# Side-chain swaps in a minibinder against a YdhG-like domain-containing protein

The target is a YdhG-like domain-containing protein.

Target sequence: MAKKTLVNAETEKDVHAFVETVQNEKRKADAKILLEVFKEVTGKEAKMWGKNMIGYGKYSYQRKNGDEFEWFRTGFSPAKAHMSLYMTYDVNTETELLNNLGKHKTGKGCLYVKSLSDVDMNILKQLIEKSYQLKR

Starting binder: SDLAEELIRFAVRLFPGIEPSPLLRRIVRQQVAEEAGDLEASELSAEEFDQLFFRLEPIVSSYLYNSDEYVDDFDADDDQ

All structures and binding effects here are computed predictions, not experimental findings.

## Phe74Asp

Problem: The starting binder is the first template, meaning the best design so far. Its Phe74, in helix 4, lies against target His82, Lys103 to Lys105 and Tyr112 to Lys114. Is the Phe74Asp mutant a weaker or stronger partner?

Solution: Apparently neither, by prediction, so the template stays. Asp74 makes no lasting contact, and binder Asp75 loses a salt bridge. The contacts do not explain this tolerance.

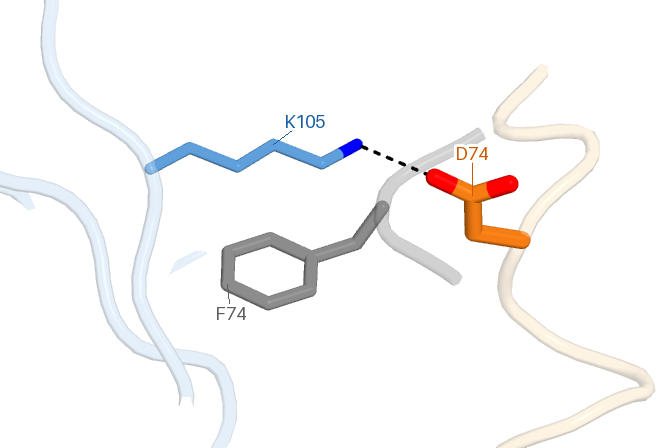
Phe74Asp near target Lys105, with the old binder overlaid on the new pose, the old side chain gray, the new one orange and the target blue. The close-ups each come from a single predicted structure, whose polar contacts are dashed; the text follows the consensus of the predictions, so the two can differ.

## Glu34Val

Problem: Binder Glu34, in helix 2, touches target Leu6 and Val7 and hydrogen-bonds to the latter's backbone. True or false: Glu34Val is predicted to bind less tightly than the template.

Solution: False; modelled binding is roughly equal, and Glu34 remains. Valine meets target Phe69 instead, perhaps offsetting the lost bond.

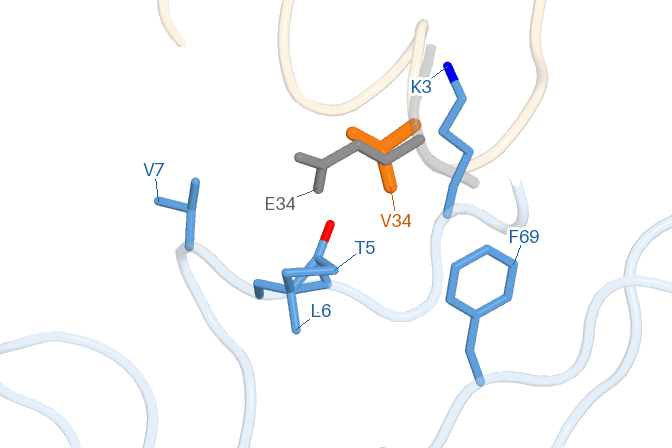
Glu34Val with target Leu6, Val7 and Phe69.

## Gln30Glu

Problem: Binder Gln30, in helix 2, rests against target Val7. Determine whether predicted binding rises after Gln30Glu.

Solution: No, it stays flat, and the swap is dropped. Binder positions 30 and 34 both stop leaning on target Val7, suggesting that this packing contributes little.

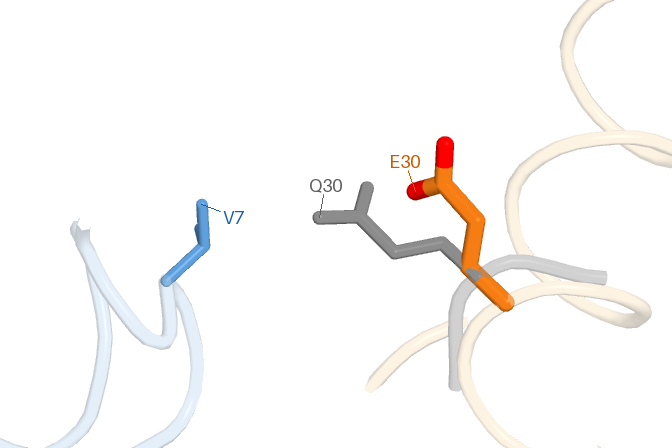
Gln30Glu with target Val7.

## Glu43Phe

Problem: Glu43, in a binder loop, hydrogen-bonds through its backbone to target Lys64. In what direction, if any, would Glu43Phe move binding?

Solution: The prediction stays put, as does the template. The bond disappears and phenylalanine only grazes the lysine, probably burying little surface.

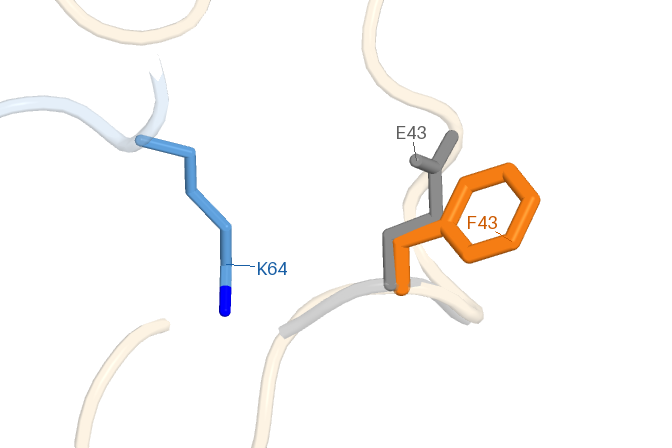
Glu43Phe with target Lys64.

## Ser67Gln and Asp78Tyr

Problem: Binder loop residue Ser67 brushes target Lys80, while Asp78 in binder helix 4 has no regular partner. Should I prioritize making Ser67Gln with Asp78Tyr?

Solution: No particular reason; computed binding is unchanged, and neither is kept. Gln67 still brushes the lysine and Tyr78 leans on target Lys103. Binder Tyr65 loses its hold on target Ala81, possibly cancelling any gain.

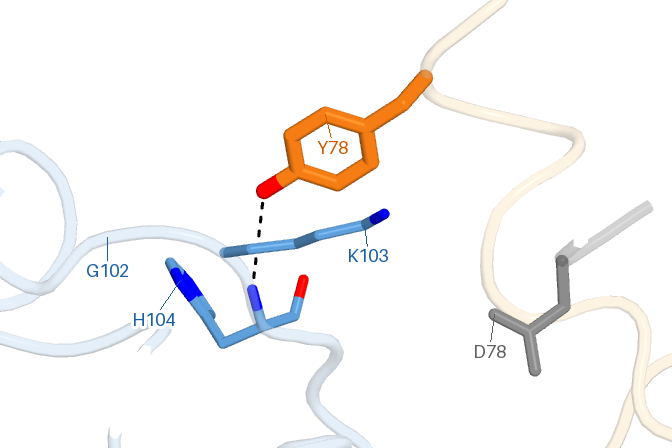
Asp78Tyr near target Gly102, Lys103 and His104, with the old binder overlaid on the new pose.

## Asp50Leu

Problem: Binder Asp50, in helix 3, forms a salt bridge with target Lys108. With Asp50Leu, would the complex be more or less stable?

Solution: About equally stable in the model, so Asp50 stays. Leucine hardly reaches the lysine. Water competes for surface charges, which may make this bridge cheap to lose.

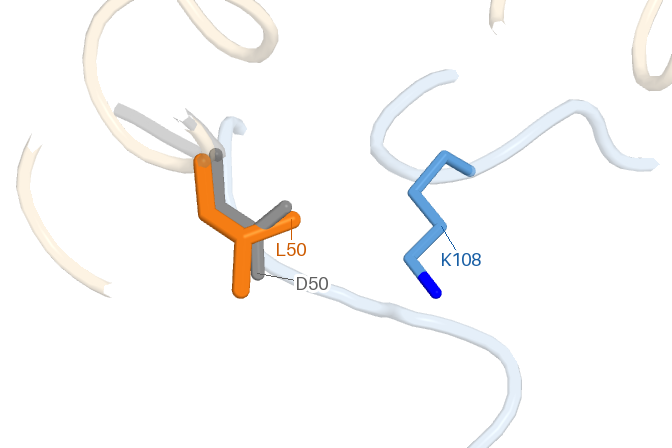
Asp50Leu with target Lys108.

## Tyr70Trp

Problem: Tyr70, in a binder loop, touches target Ala81. Is the Tyr70Trp mutant a weaker or stronger partner?

Solution: Neither, the prediction suggests, and the template holds. The larger ring finds no steady partner, but binder Asp72 now touches that alanine and may compensate.

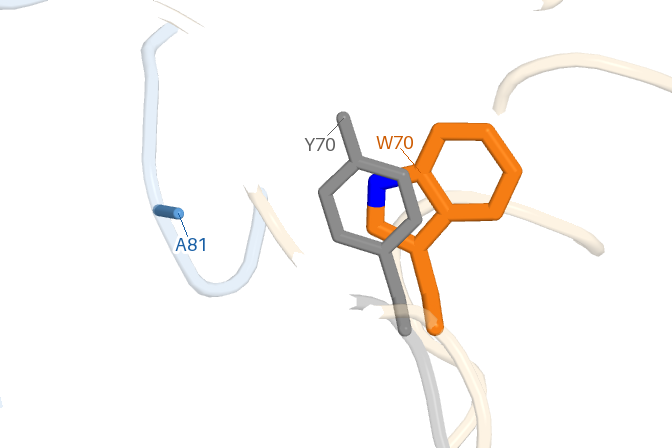
Tyr70Trp with target Ala81.

## Asp73Ile

Problem: Binder loop residue Asp73 holds target Lys105 by a salt bridge and a backbone hydrogen bond. True or false: Asp73Ile loosens predicted binding.

Solution: False; the mutant is predicted to bind more tightly and becomes the template. Ile73 nestles against target His82, Lys105 and Tyr112. Their rings and the lysine's hydrocarbon stem probably reward nonpolar cover more than charge pairing.

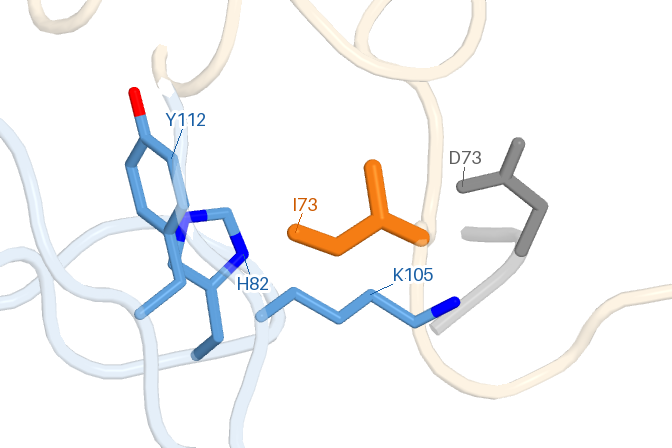
Asp73Ile with target His82, Lys105 and Tyr112.

## Glu35Phe and Pro58Tyr

Problem: Binder Glu35, in helix 2, touches and hydrogen-bonds to target Tyr61. Binder Pro58, in helix 3, sits against target Phe72 and Tyr86. Which way, if any, would Glu35Phe with Pro58Tyr move binding?

Solution: Steeply downward in the prediction, so both are discarded. Phe35 leaves target Tyr61 for Phe69 and Arg63, and binder Arg55 also loses that tyrosine. Tyr58 gains contacts, including hydrogen bonds to the backbone of target Thr88 and Gly109. Lost bonds to the tyrosine or crowding at position 58 could be responsible, but the pair cannot separate these causes.

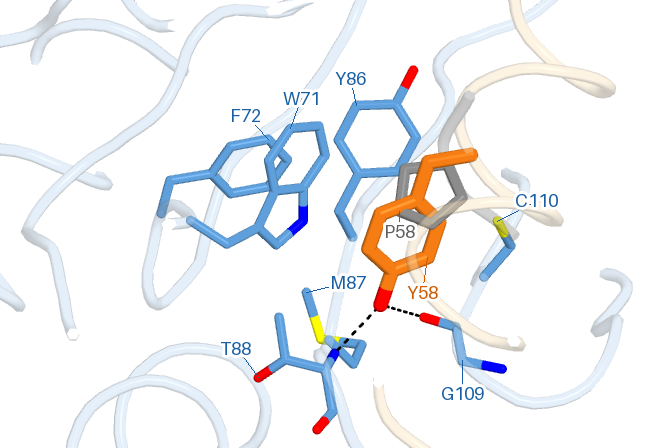
Pro58Tyr with target Trp71, Phe72, Tyr86, Thr88 and Gly109.

## Leu14Val

Problem: Binder Leu14, in helix 1, lies against target Gly107 and Lys108. Determine whether binding rises after Leu14Val.

Solution: Yes, predicted binding rises, and Val14 joins the template. It keeps the same partners, while binder Pro16 now reaches target Lys105, Thr106 and Tyr112. The shorter side chain may let the neighbouring binder loop settle closer.

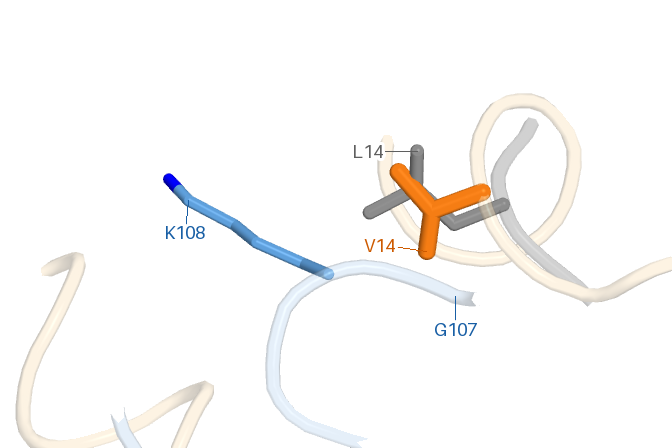
Leu14Val with target Gly107 and Lys108.

## Gln31His

Problem: Binder Gln31, in helix 2, hydrogen-bonds to target Asn8. Should I prioritize Gln31His?

Solution: No particular reason; expected binding is unchanged, and Gln31 stays. Histidine bonds to the same asparagine, apparently serving as an equivalent polar partner.

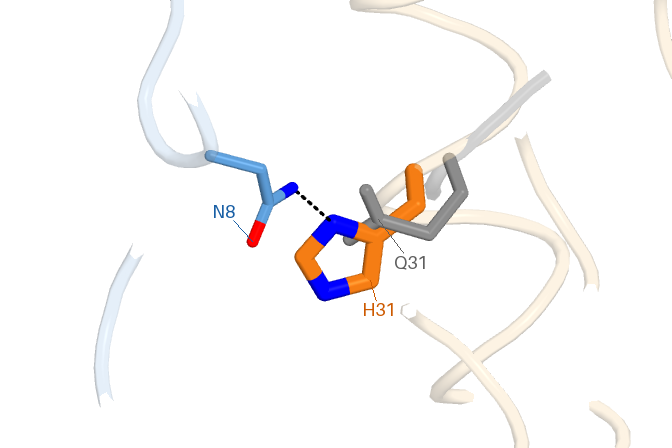
Gln31His with target Asn8.

## Tyr63Met and Ile73Gln

Problem: Binder Tyr63, in helix 3, skims target Val7, and loop residue Ile73 covers target His82, Lys105 and Tyr112. Would Tyr63Met with Ile73Gln make the complex more or less stable?

Solution: Less stable, as computed, so neither is kept. Met63 has no lasting contact, and Gln73 offers only a backbone hydrogen bond to target Lys105. Lost nonpolar cover would fit the Asp73Ile result, although Tyr63Met may contribute.

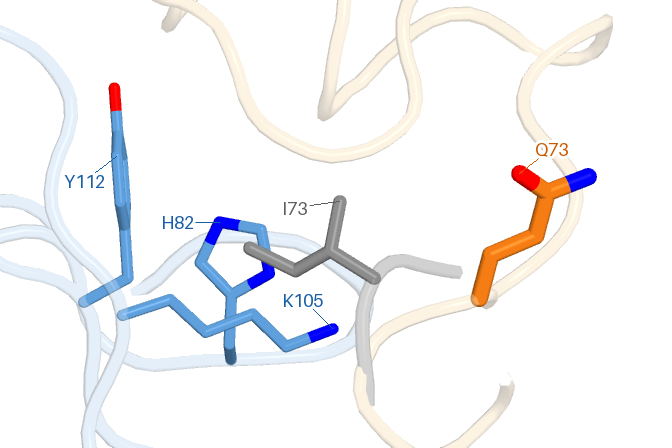
Ile73Gln with target His82, Lys105 and Tyr112.

## Phe15Met and Phe54Leu

Problem: Binder loop residue Phe15 grazes target Tyr112. Binder Phe54, in helix 3, spans target Thr88 to Asp90, Lys108 and Gly109. Does Phe15Met with Phe54Leu make a weaker or stronger partner?

Solution: Stronger, the model predicts, and both enter the template. Met15 lightly touches target Gly107 and Tyr112, while Leu54 retains only target Tyr89 and Lys108. Binder Asp50 and Glu57 gain packing against target Lys108 and Gly107, respectively. Slimmer side chains may seat this target loop better, but neither swap can be credited alone.

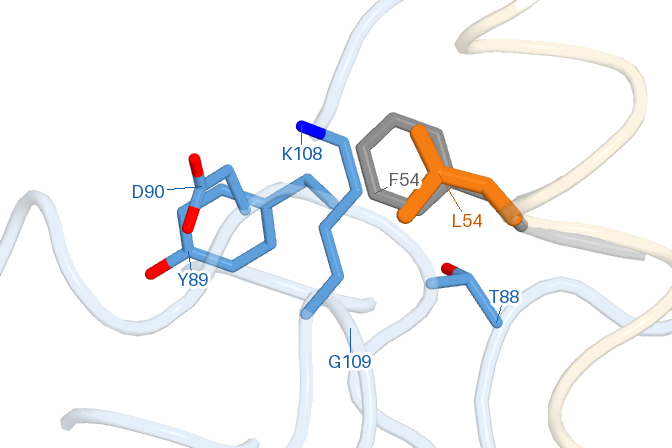
Phe54Leu with target Thr88, Tyr89, Asp90, Lys108 and Gly109.

## Pro20Asp and Leu54Tyr

Problem: Binder loop residue Pro20 has no regular target partner, and Leu54 in helix 3 meets target Tyr89 and Lys108. True or false: Pro20Asp with Leu54Tyr weakens predicted binding.

Solution: False; it is roughly equal, and the template stands. Asp20 remains unengaged. Tyr54 recovers phenylalanine's wider footprint and hydrogen-bonds to the backbone of target Asp90, so extra contacts need not improve a design.

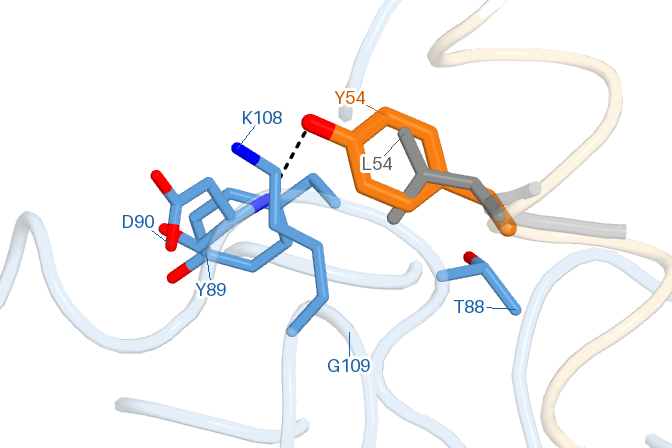
Leu54Tyr with target Thr88, Tyr89, Asp90, Lys108 and Gly109.

## Phe53Glu

Problem: Binder Phe53, in helix 3, leans on target Lys108. Determine whether binding rises after Phe53Glu.

Solution: No, computed binding stays flat, and Phe53 remains. Glutamate forms a salt bridge with the same lysine, whose charged tip and nonpolar stem seem to offer comparable rewards here.

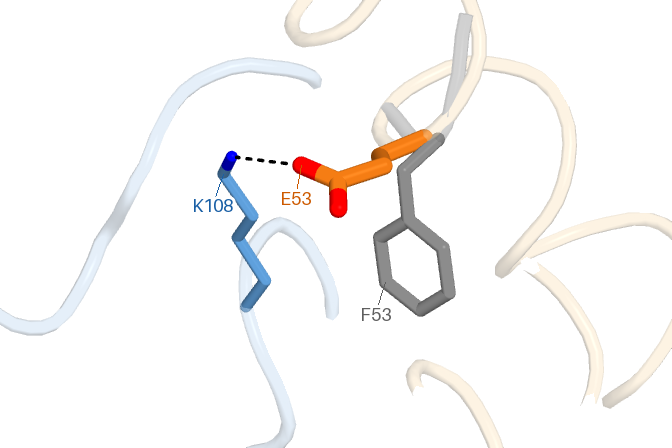
Phe53Glu with target Lys108.

## Pro58Ile

Problem: Binder Pro58, in helix 3, now touches target Phe72, Tyr86 and Cys110. In what direction, if any, would Pro58Ile move binding?

Solution: No direction is predicted, and proline stays. Isoleucine keeps the aromatic partners and trades target Cys110 for Trp71. This patch appears to accept either modest nonpolar side chain.

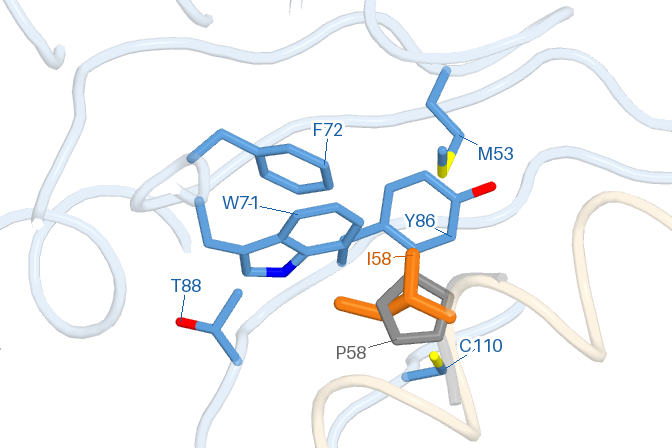
Pro58Ile with target Trp71, Phe72, Tyr86 and Cys110.

## Leu54Pro

Problem: Binder Leu54 rests against target Tyr89 and Lys108 from helix 3. Should I prioritize Leu54Pro?

Solution: No, keep leucine; predicted binding falls. Proline touches only target Thr88. Unlike phenylalanine, leucine and tyrosine, it misses target Tyr89 and Lys108, and its lack of a backbone NH may also disturb the helix.

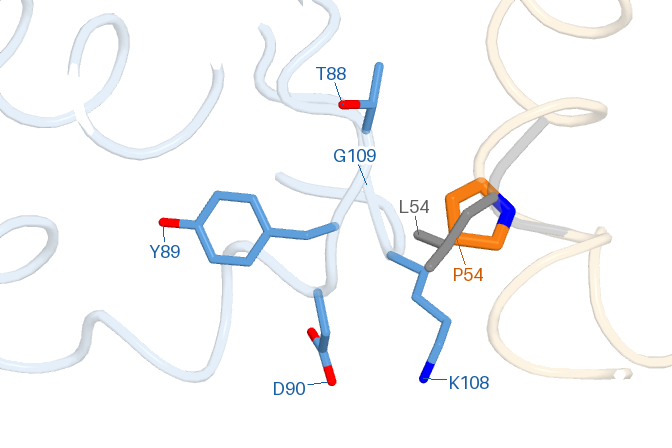
Leu54Pro with target Thr88, Tyr89 and Lys108.

## Ile59Glu and Phe74Thr

Problem: Binder Ile59, in helix 3, contacts target Asn8 and Trp71. Binder Phe74, in helix 4, covers target His82, Lys103 to Lys105 and Tyr112 to Lys114. Would Ile59Glu with Phe74Thr leave the complex more or less stable?

Solution: Less stable, by prediction, and both are dropped. Glu59 keeps its neighbours and hydrogen-bonds to the asparagine, while Thr74 retains only target His82 and Lys114. Since an earlier template tolerates Phe74Asp, charge beside the tryptophan is a plausible cause, though it is not tested alone.

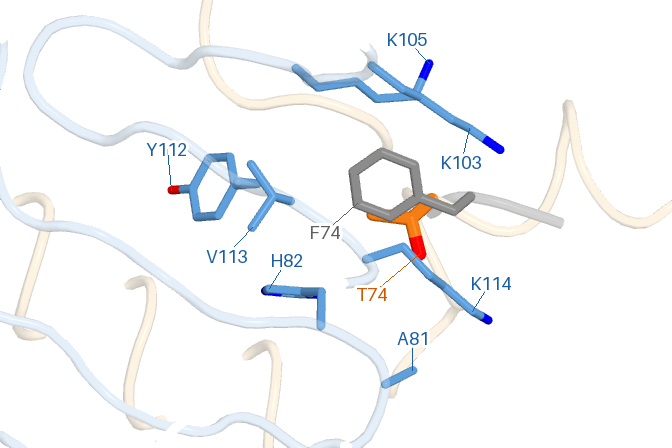
Phe74Thr with target His82, Lys103, Lys105, Tyr112 and Lys114.

## Arg55Val

Problem: Binder Arg55, in helix 3, lies against target Tyr61 and Trp71. Is the Arg55Val mutant a weaker or stronger partner?

Solution: Apparently neither in the model, so arginine stays. Valine touches the same rings, suggesting that positive charge is unnecessary here.

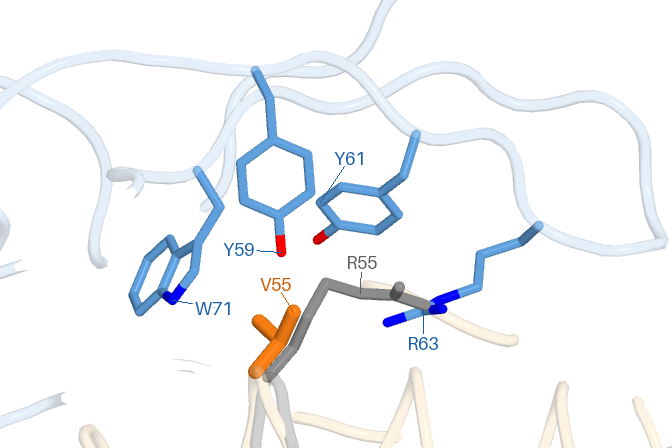
Arg55Val with target Tyr59, Tyr61, Arg63 and Trp71.

## What does this target want from a binder?

The best design carries Leu14Val, Phe15Met, Phe54Leu and Asp73Ile. It is predicted to bind far better than the start, and its interface is modelled with confidence.

Final binder: SDLAEELIRFAVRVMPGIEPSPLLRRIVRQQVAEEAGDLEASELSAEEFDQLFLRLEPIVSSYLYNSDEYVDIFDADDDQ

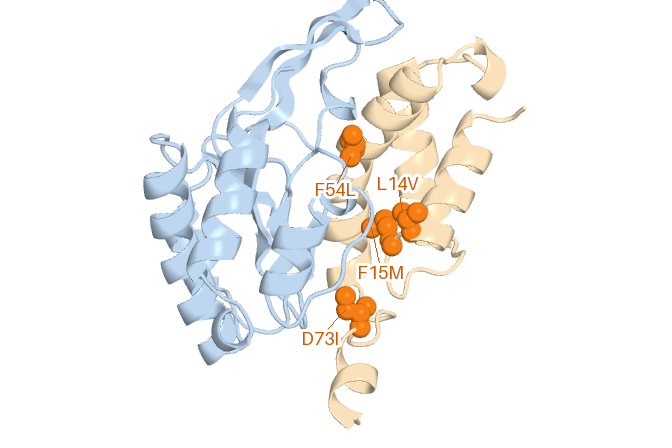
The final complex, with the target pale blue, the binder pale orange and side chains that differ from the start as orange spheres.

The predictions favor moderately sized nonpolar side chains around target Lys105 to Tyr112. The clearest cases are binder Ile73, against target His82, Lys105 and Tyr112, and binder Val14, beside target Gly107. Binder Met15 and Leu54 are favored as a pair, and position 54 seems to need enough reach for target Tyr89 and Lys108.

Helix 3 carries much of the modelled interface. Its nonpolar Pro58 and Ile59 cover target Trp71, Phe72 and Tyr86, with isoleucine also acceptable at 58. Binder Glu57, Tyr65 and Asn66 hydrogen-bond to the target backbone, although no mutant tests them. Binder positions 50, 53, 55 and 74 tolerate quite different chemistry despite touching the target.

The predictions disfavor proline at binder position 54 and the pairs Tyr63Met with Ile73Gln, Ile59Glu with Phe74Thr and, most strongly, Glu35Phe with Pro58Tyr. Overall, they favor a close nonpolar fit over added bulk or extra hydrogen bonds.